Mutations in a minibinder against a Favolaschia claudopus dioxygenase domain protein

A binder at this site had to cover a patch of aromatic and aliphatic side chains while accommodating a rim of both acidic and basic residues. The target was the prolyl 4-hydroxylase alpha subunit Fe(2+) 2OG dioxygenase domain-containing protein from Favolaschia claudopus. All structures and changes in binding were computed rather than measured.

Target sequence: MRVYEWDGVPTPIVDADDYILIALGGFPDNGKGDWDEEVAIPAAEAMQKAAITMYSEPKWRRKHMSSKSGKPTPRRGAHASKSAGASMGGGQTHPQNLSLSVRNAAILASLFALEPFRRIAGFTNMVFYAFAQQLHEFYRTEFDKVCAHDPSILRNLPSRLSVFSTATFNFGPATVTFPHIDFRNLAWGWCAITALGNFDPDRGGHLVLWDLKLVIRFPPGSTILIPSAFLRHSNVNIAPHETRFFVYTIHPGGAFPMDIDTSKTTTPQEREQRRKDRERRWAQGIKMYTKWDGPSRTL

Starting minibinder, 83 residues: MSLRKIIIVVLAELLEFYYENLEELTPEEEKEIRKLIKRIFKALATNDEEEMQNILKELEENDDVFIFEETEDGPKFRIRRFR

Two binder helices supplied most of the interface. On the first, L15 lay against target P28, F123 and M126; on the second, F41 lay against target P10, V127, A130 and F131. Around them, binder E16, E30 and K42 formed salt bridges with target R119, R160 and D293, respectively. Each mutant was made from, and compared with, the running best, initially this design. Residues below belong to the binder unless marked as the target's.

With L15M+L22V+E30Q+R34D, predicted affinity fell sharply. The mutant could not be placed reliably on the target, so its contacts were unknown. R34 had rested on target M126 and Y129, and a short, acidic aspartate may have suited that surface poorly, but no single mutation could be blamed.

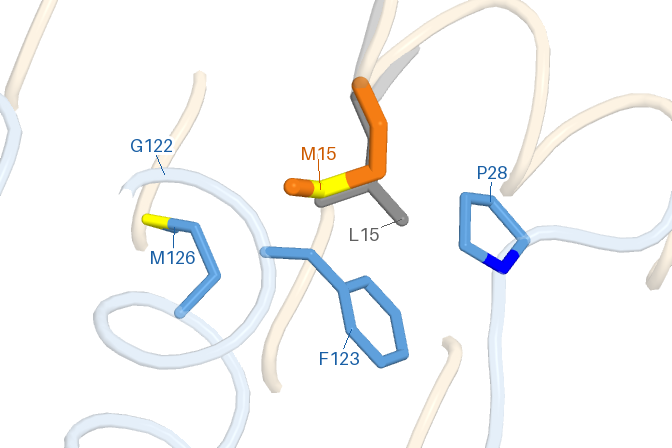
L15M is shown with the old side chain in gray, the new one in orange, and target P28, G122, F123 and M126 in blue. In every panel, a dashed line is a polar contact in that particular model; a bond that most other predictions lack is treated as absent in the text.

E16D+R34K left predicted affinity about the same. The shorter D16 still formed a salt bridge with target R119, and K34 lay on target M126 and Y129 as arginine had. Both mutations conserved charge and contacts, which probably explained the tolerance. Neither was carried forward.

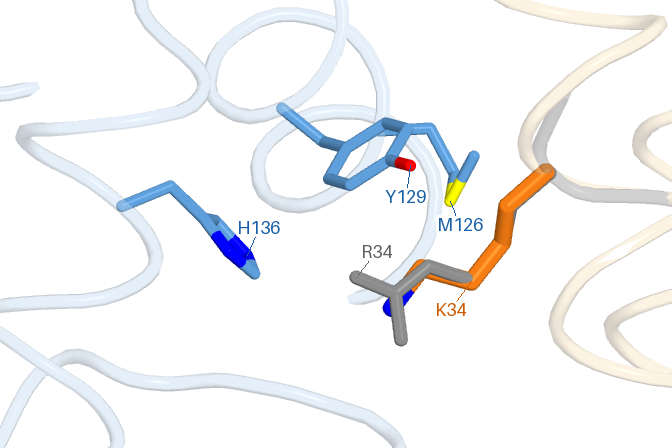
R34K is shown with target M126, Y129 and H136.

V9G+Y19F+T26S+E30D was expected to be a weaker binder. Lacking the hydroxyl, F19 lost the hydrogen bond to target E115 and sat against target G122 and L161. G9 hardly reached target N30, and although D30 kept its salt bridge, E16 lost its own. Glycine may have loosened the first helix, since nearby A12 also lost contact with target D29 and N30.

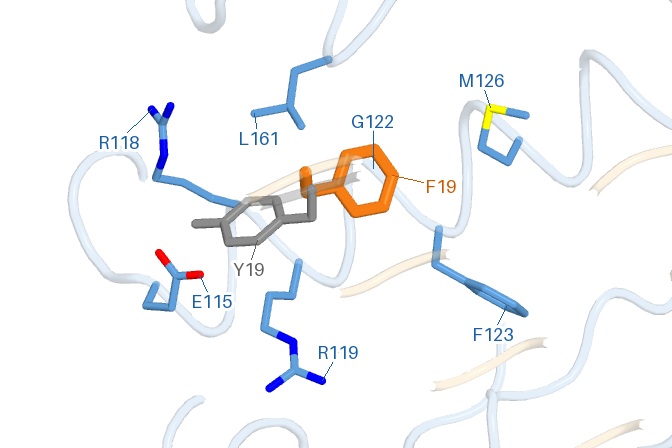
Y19F is shown with target E115, R118, R119, G122 and L161.

E16P+Y19F+R34A+F41H was far less likely to bind, by the model, and gave no dependable bound arrangement. Proline could have disrupted the first helix, and histidine would have brought a polar ring into the hydrophobic site of F41. Either was plausible, but neither was tested alone.

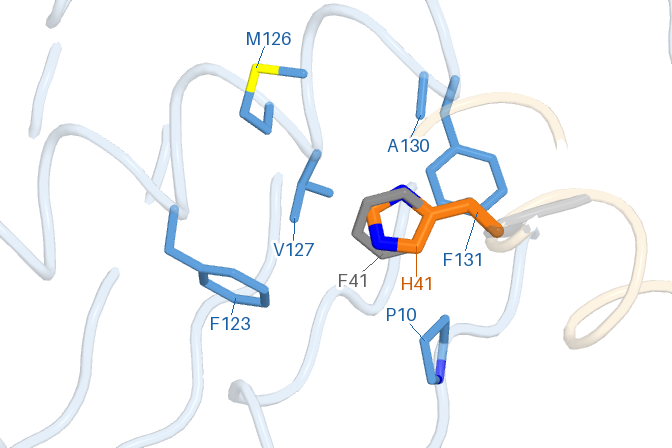
F41H is laid onto the earlier design's pose, among target P10, F123, V127, A130 and F131.

R4M+E16Q made little difference to the modelled interface. M4 kept the contact with target V9, while Q16 replaced the salt bridge to target R119 with a hydrogen bond. Y19 also lost its hydrogen bond to target E115, suggesting that neither this bond nor a charge at position 16 was essential.

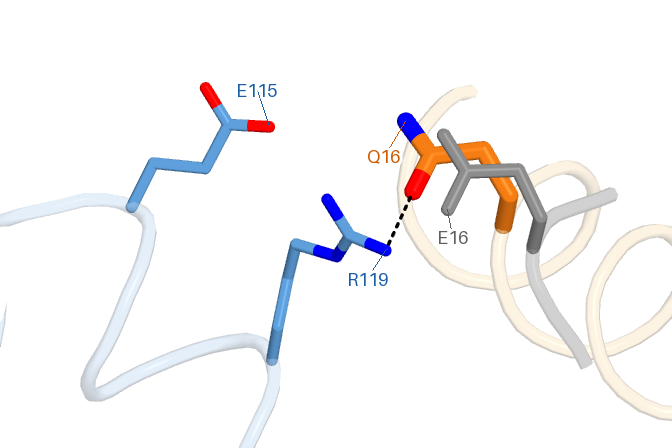
E16Q is shown with target E115 and R119.

With I8R+N54K, predicted affinity rose, and this mutant became the running best. I8, on the first helix, had simply rested against target D29. Arginine formed a salt bridge with that acid, touched target V9 and donated a hydrogen bond to the backbone of target G8. Position 54, on the third helix, made no lasting target contact before or after, so R8 was the likelier source of the gain, though it was not isolated.

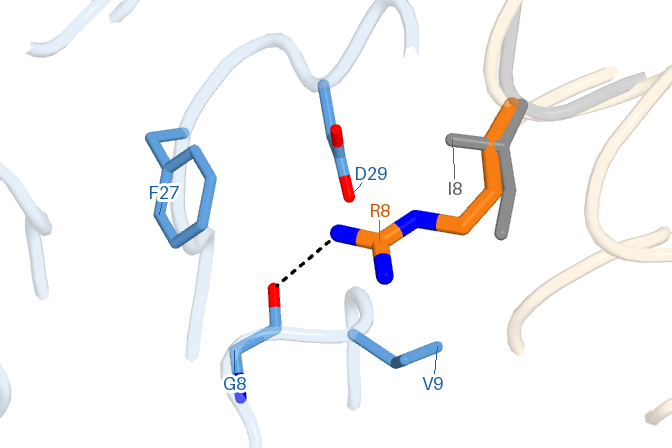
I8R is shown with target G8, V9, F27 and D29.

The modelled interface deteriorated with R8K+V9H+K38Q+A45M. K8 kept the salt bridge to target D29 but lost the contacts with target G8 and V9. H9 added a hydrogen bond to the backbone of target N30, and Q38 preserved the contacts of lysine. M45 reached target P10, while F41 lost target F123 and M126, so the extra bulk may have displaced the second helix.

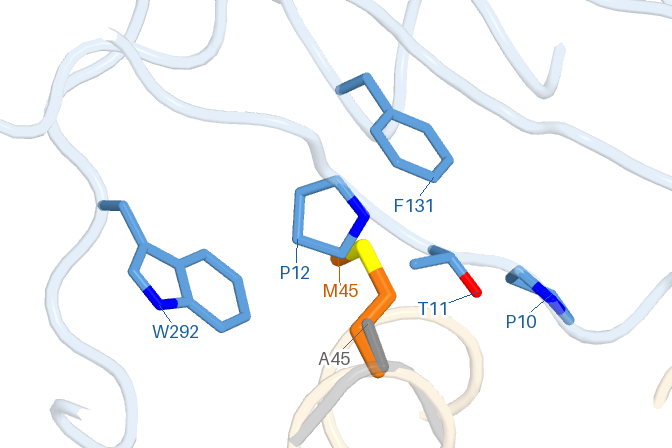
A45M is shown with target P10, T11, P12, F131 and W292.

R8Q+A12G+K38R+T46K was expected to hurt binding. Q8 gave up the salt bridge and only grazed target V9 and D29, and G12 scarcely met target P28. R38 retained the hydrogen bond to target Q133, while K46 gained a salt bridge to target D293 as K42 lost one. With that pairing merely exchanged, the thinner contact along the first helix seemed the likelier cause.

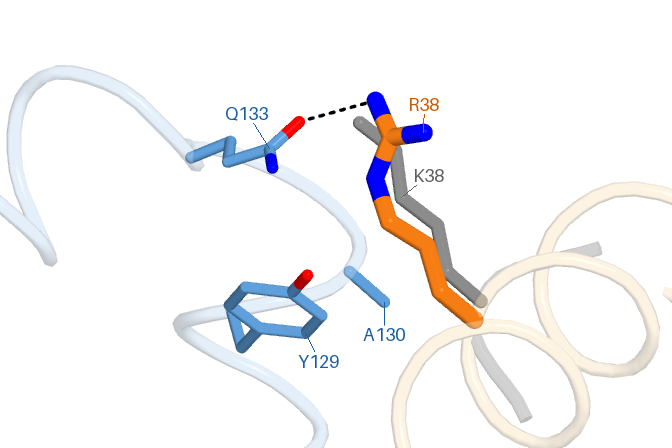
K38R is shown with target Y129, A130 and Q133.

For E16D+K42L, predicted affinity held roughly steady. D16 again paired with target R119. L42 lost the salt bridge to target D293 but lay against target F131 as well as W292, so hydrophobic contact may have compensated for the charge pair. The running best was unchanged.

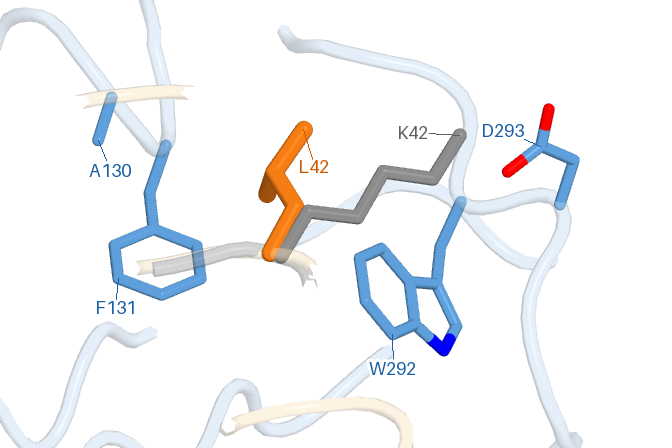
K42L is shown with target A130, F131, W292 and D293.

R8Y+I37V+K38Y+L44H lowered predicted affinity. Y8 lay against target P10, P28 and D29 and hydrogen-bonded to the backbone of target F27, but could not form the salt bridge. Y38 lost the hydrogen bond to target Q133, and L15 lost target P28. V37 stayed on target M126, and H44 remained marginal. The new aromatic contacts apparently did not repay these losses.

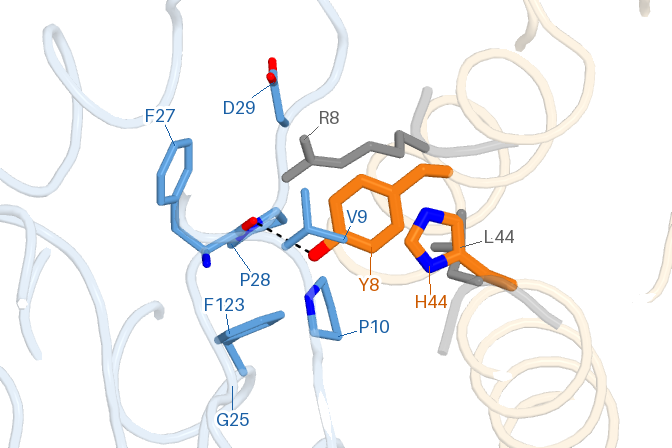
R8Y and L44H are shown with target V9, P10, F27, P28 and D29.

By the model, R8V+A45M was less likely to bind. Valine touched target D29 without the salt bridge or hydrogen bond of arginine. M45 found no new partners, and F41 again lost target F123 and M126. That recurrence suggested crowding by methionine, although its cost could not be separated from that of removing R8.

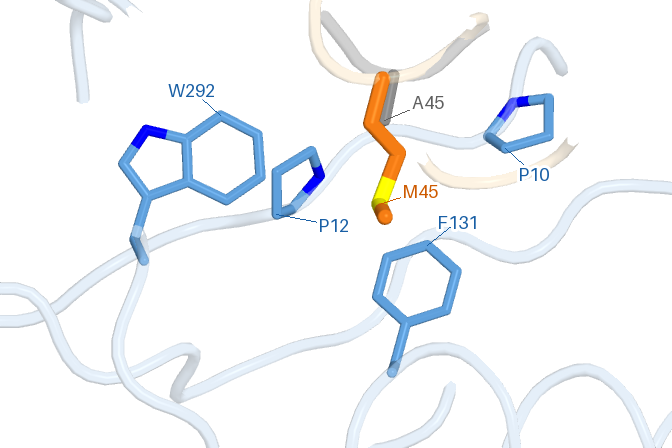
A45M is shown with target P10, P12, F131 and W292.

L22I+R34K+I37T+F41L was expected to bind about as well as the running best, and was not kept. I22 preserved the hydrogen bond to target R160, which came from the binder's backbone, and K34 and T37 stayed on target M126. L41 no longer reached target F123 or M126 but still covered target P10, V127, A130 and F131. A smaller hydrophobic residue thus seemed sufficient, and the same lost contacts could not alone explain the A45M mutants.

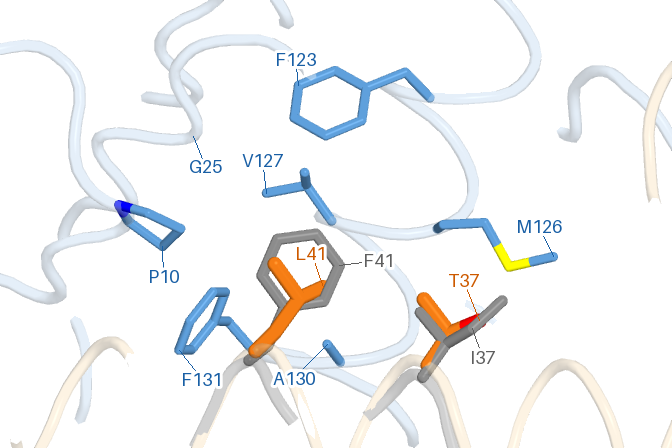
F41L and I37T are shown with target P10, F123, M126, V127, A130 and F131.

The modelled interface improved with V9I+Y19S+E30F+R34K, which became the running best. F30, on the second helix, lay against target R160 without the former salt bridge; an aromatic ring can pair favorably with arginine's flat, charged end. S19 gave up most of the contacts of tyrosine, while I9 and K34 kept those of their predecessors. Nearby, Y18 gained contact with target G122 and E16 settled against target R119. The smaller serine may have let the first helix sit closer, but the gain could be assigned only to the combination.

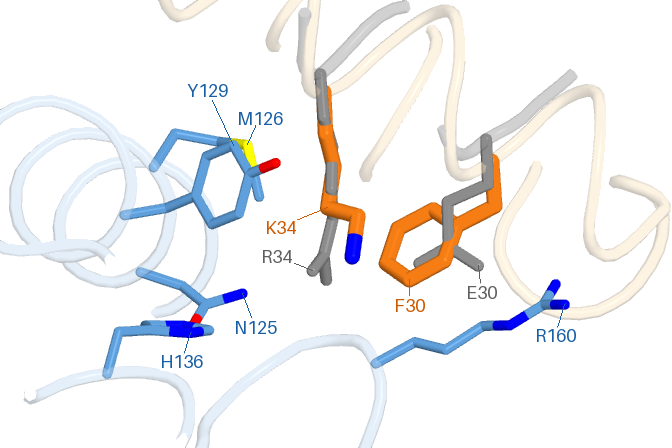
R34K and E30F are shown with target N125, M126, Y129, H136 and R160.

Predicted affinity fell with R8M+L15G+S19A+E20W. M8 lost the salt bridge to target D29, and G15 abandoned target P28 and F123, only brushing target M126. The salt bridge from E16 also disappeared. W20 lay on target E115 and R118, and the backbone of A19 hydrogen-bonded to the latter, but these additions at the rim apparently could not offset the lost charge pairs and the gap at the center.

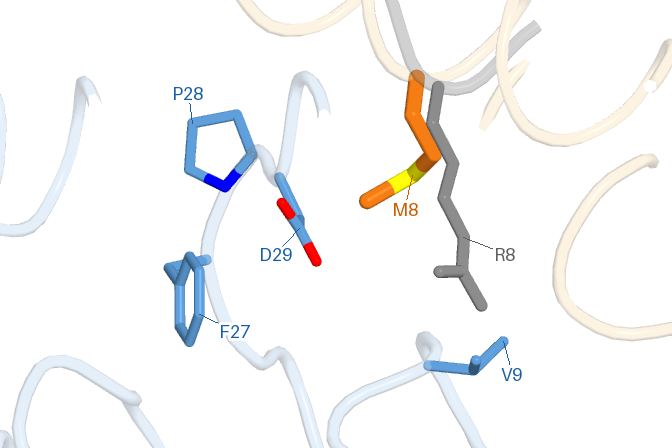
R8M is shown with target V9, F27, P28 and D29.

L15Y+E16D+L25F+F30V was expected to weaken binding. Y15 kept the contacts of leucine and added hydrogen bonds to the backbone of target R119 and F123, while D16, F25 and V30 retained their main partners. However, Y18 lost target G122 and L161 and its hydrogen bond to target N125. The larger Y15 may have displaced it, or valine may have covered target R160 less well than phenylalanine.

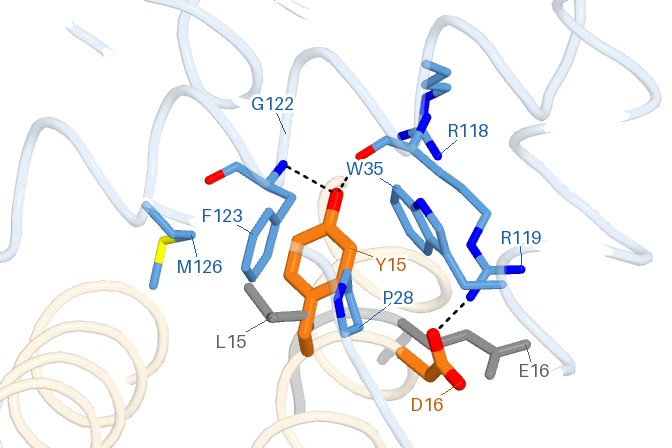
L15Y and E16D are shown with target P28, R119, G122, F123 and M126.

L15M+K42L brought no clear change in predicted affinity and was not carried forward. Flexible, nonpolar M15 met target P28, F123 and M126 just as leucine had, and L42 again traded the salt bridge with target D293 for contact with target F131.

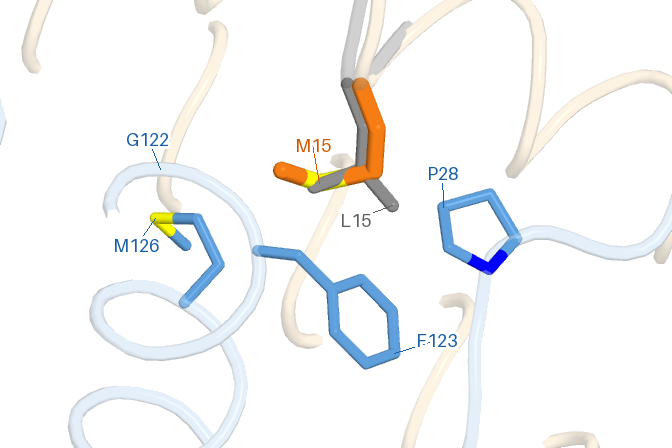
L15M is shown with target P28, G122, F123 and M126.

The best design overall carried I8R+V9I+Y19S+E30F+R34K+N54K. It had a confidently modelled interface and was expected to be a stronger binder than the starting design.

Final sequence: MSLRKIIRIVLAELLEFYSENLEELTPEEFKEIKKLIKRIFKALATNDEEEMQKILKELEENDDVFIFEETEDGPKFRIRRFR

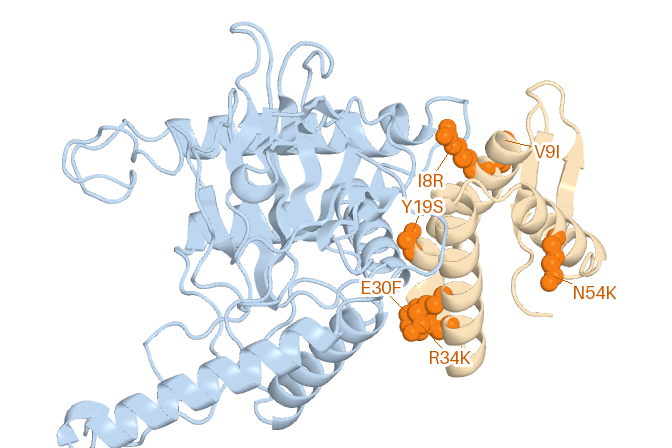
The final complex is shown with the target in pale blue, the binder in pale orange, and side chains that differ from the start as orange spheres.

The predictions favored a hydrophobic center, with L15 and F41 covering the target surface around F123, M126 and F131. Methionine was tolerated at 15 and leucine at 41. At the rim they favored arginine at 8, facing target D29; every mutant that replaced it lost predicted affinity, though each carried other mutations. The best design also held target R160 with F30 and backbone hydrogen bonds from L22 and L25, combined a small S19 with a well-seated Y18, and hydrogen-bonded K38 to target Q133. Position 34 accepted arginine or lysine, position 16 either acid or glutamine, and position 42 lysine or leucine. The changes to avoid, all inferred from combined mutations, were glycine or proline in the first helix, tyrosine at 15, aspartate at 34, histidine at 41 and methionine in place of the small A45.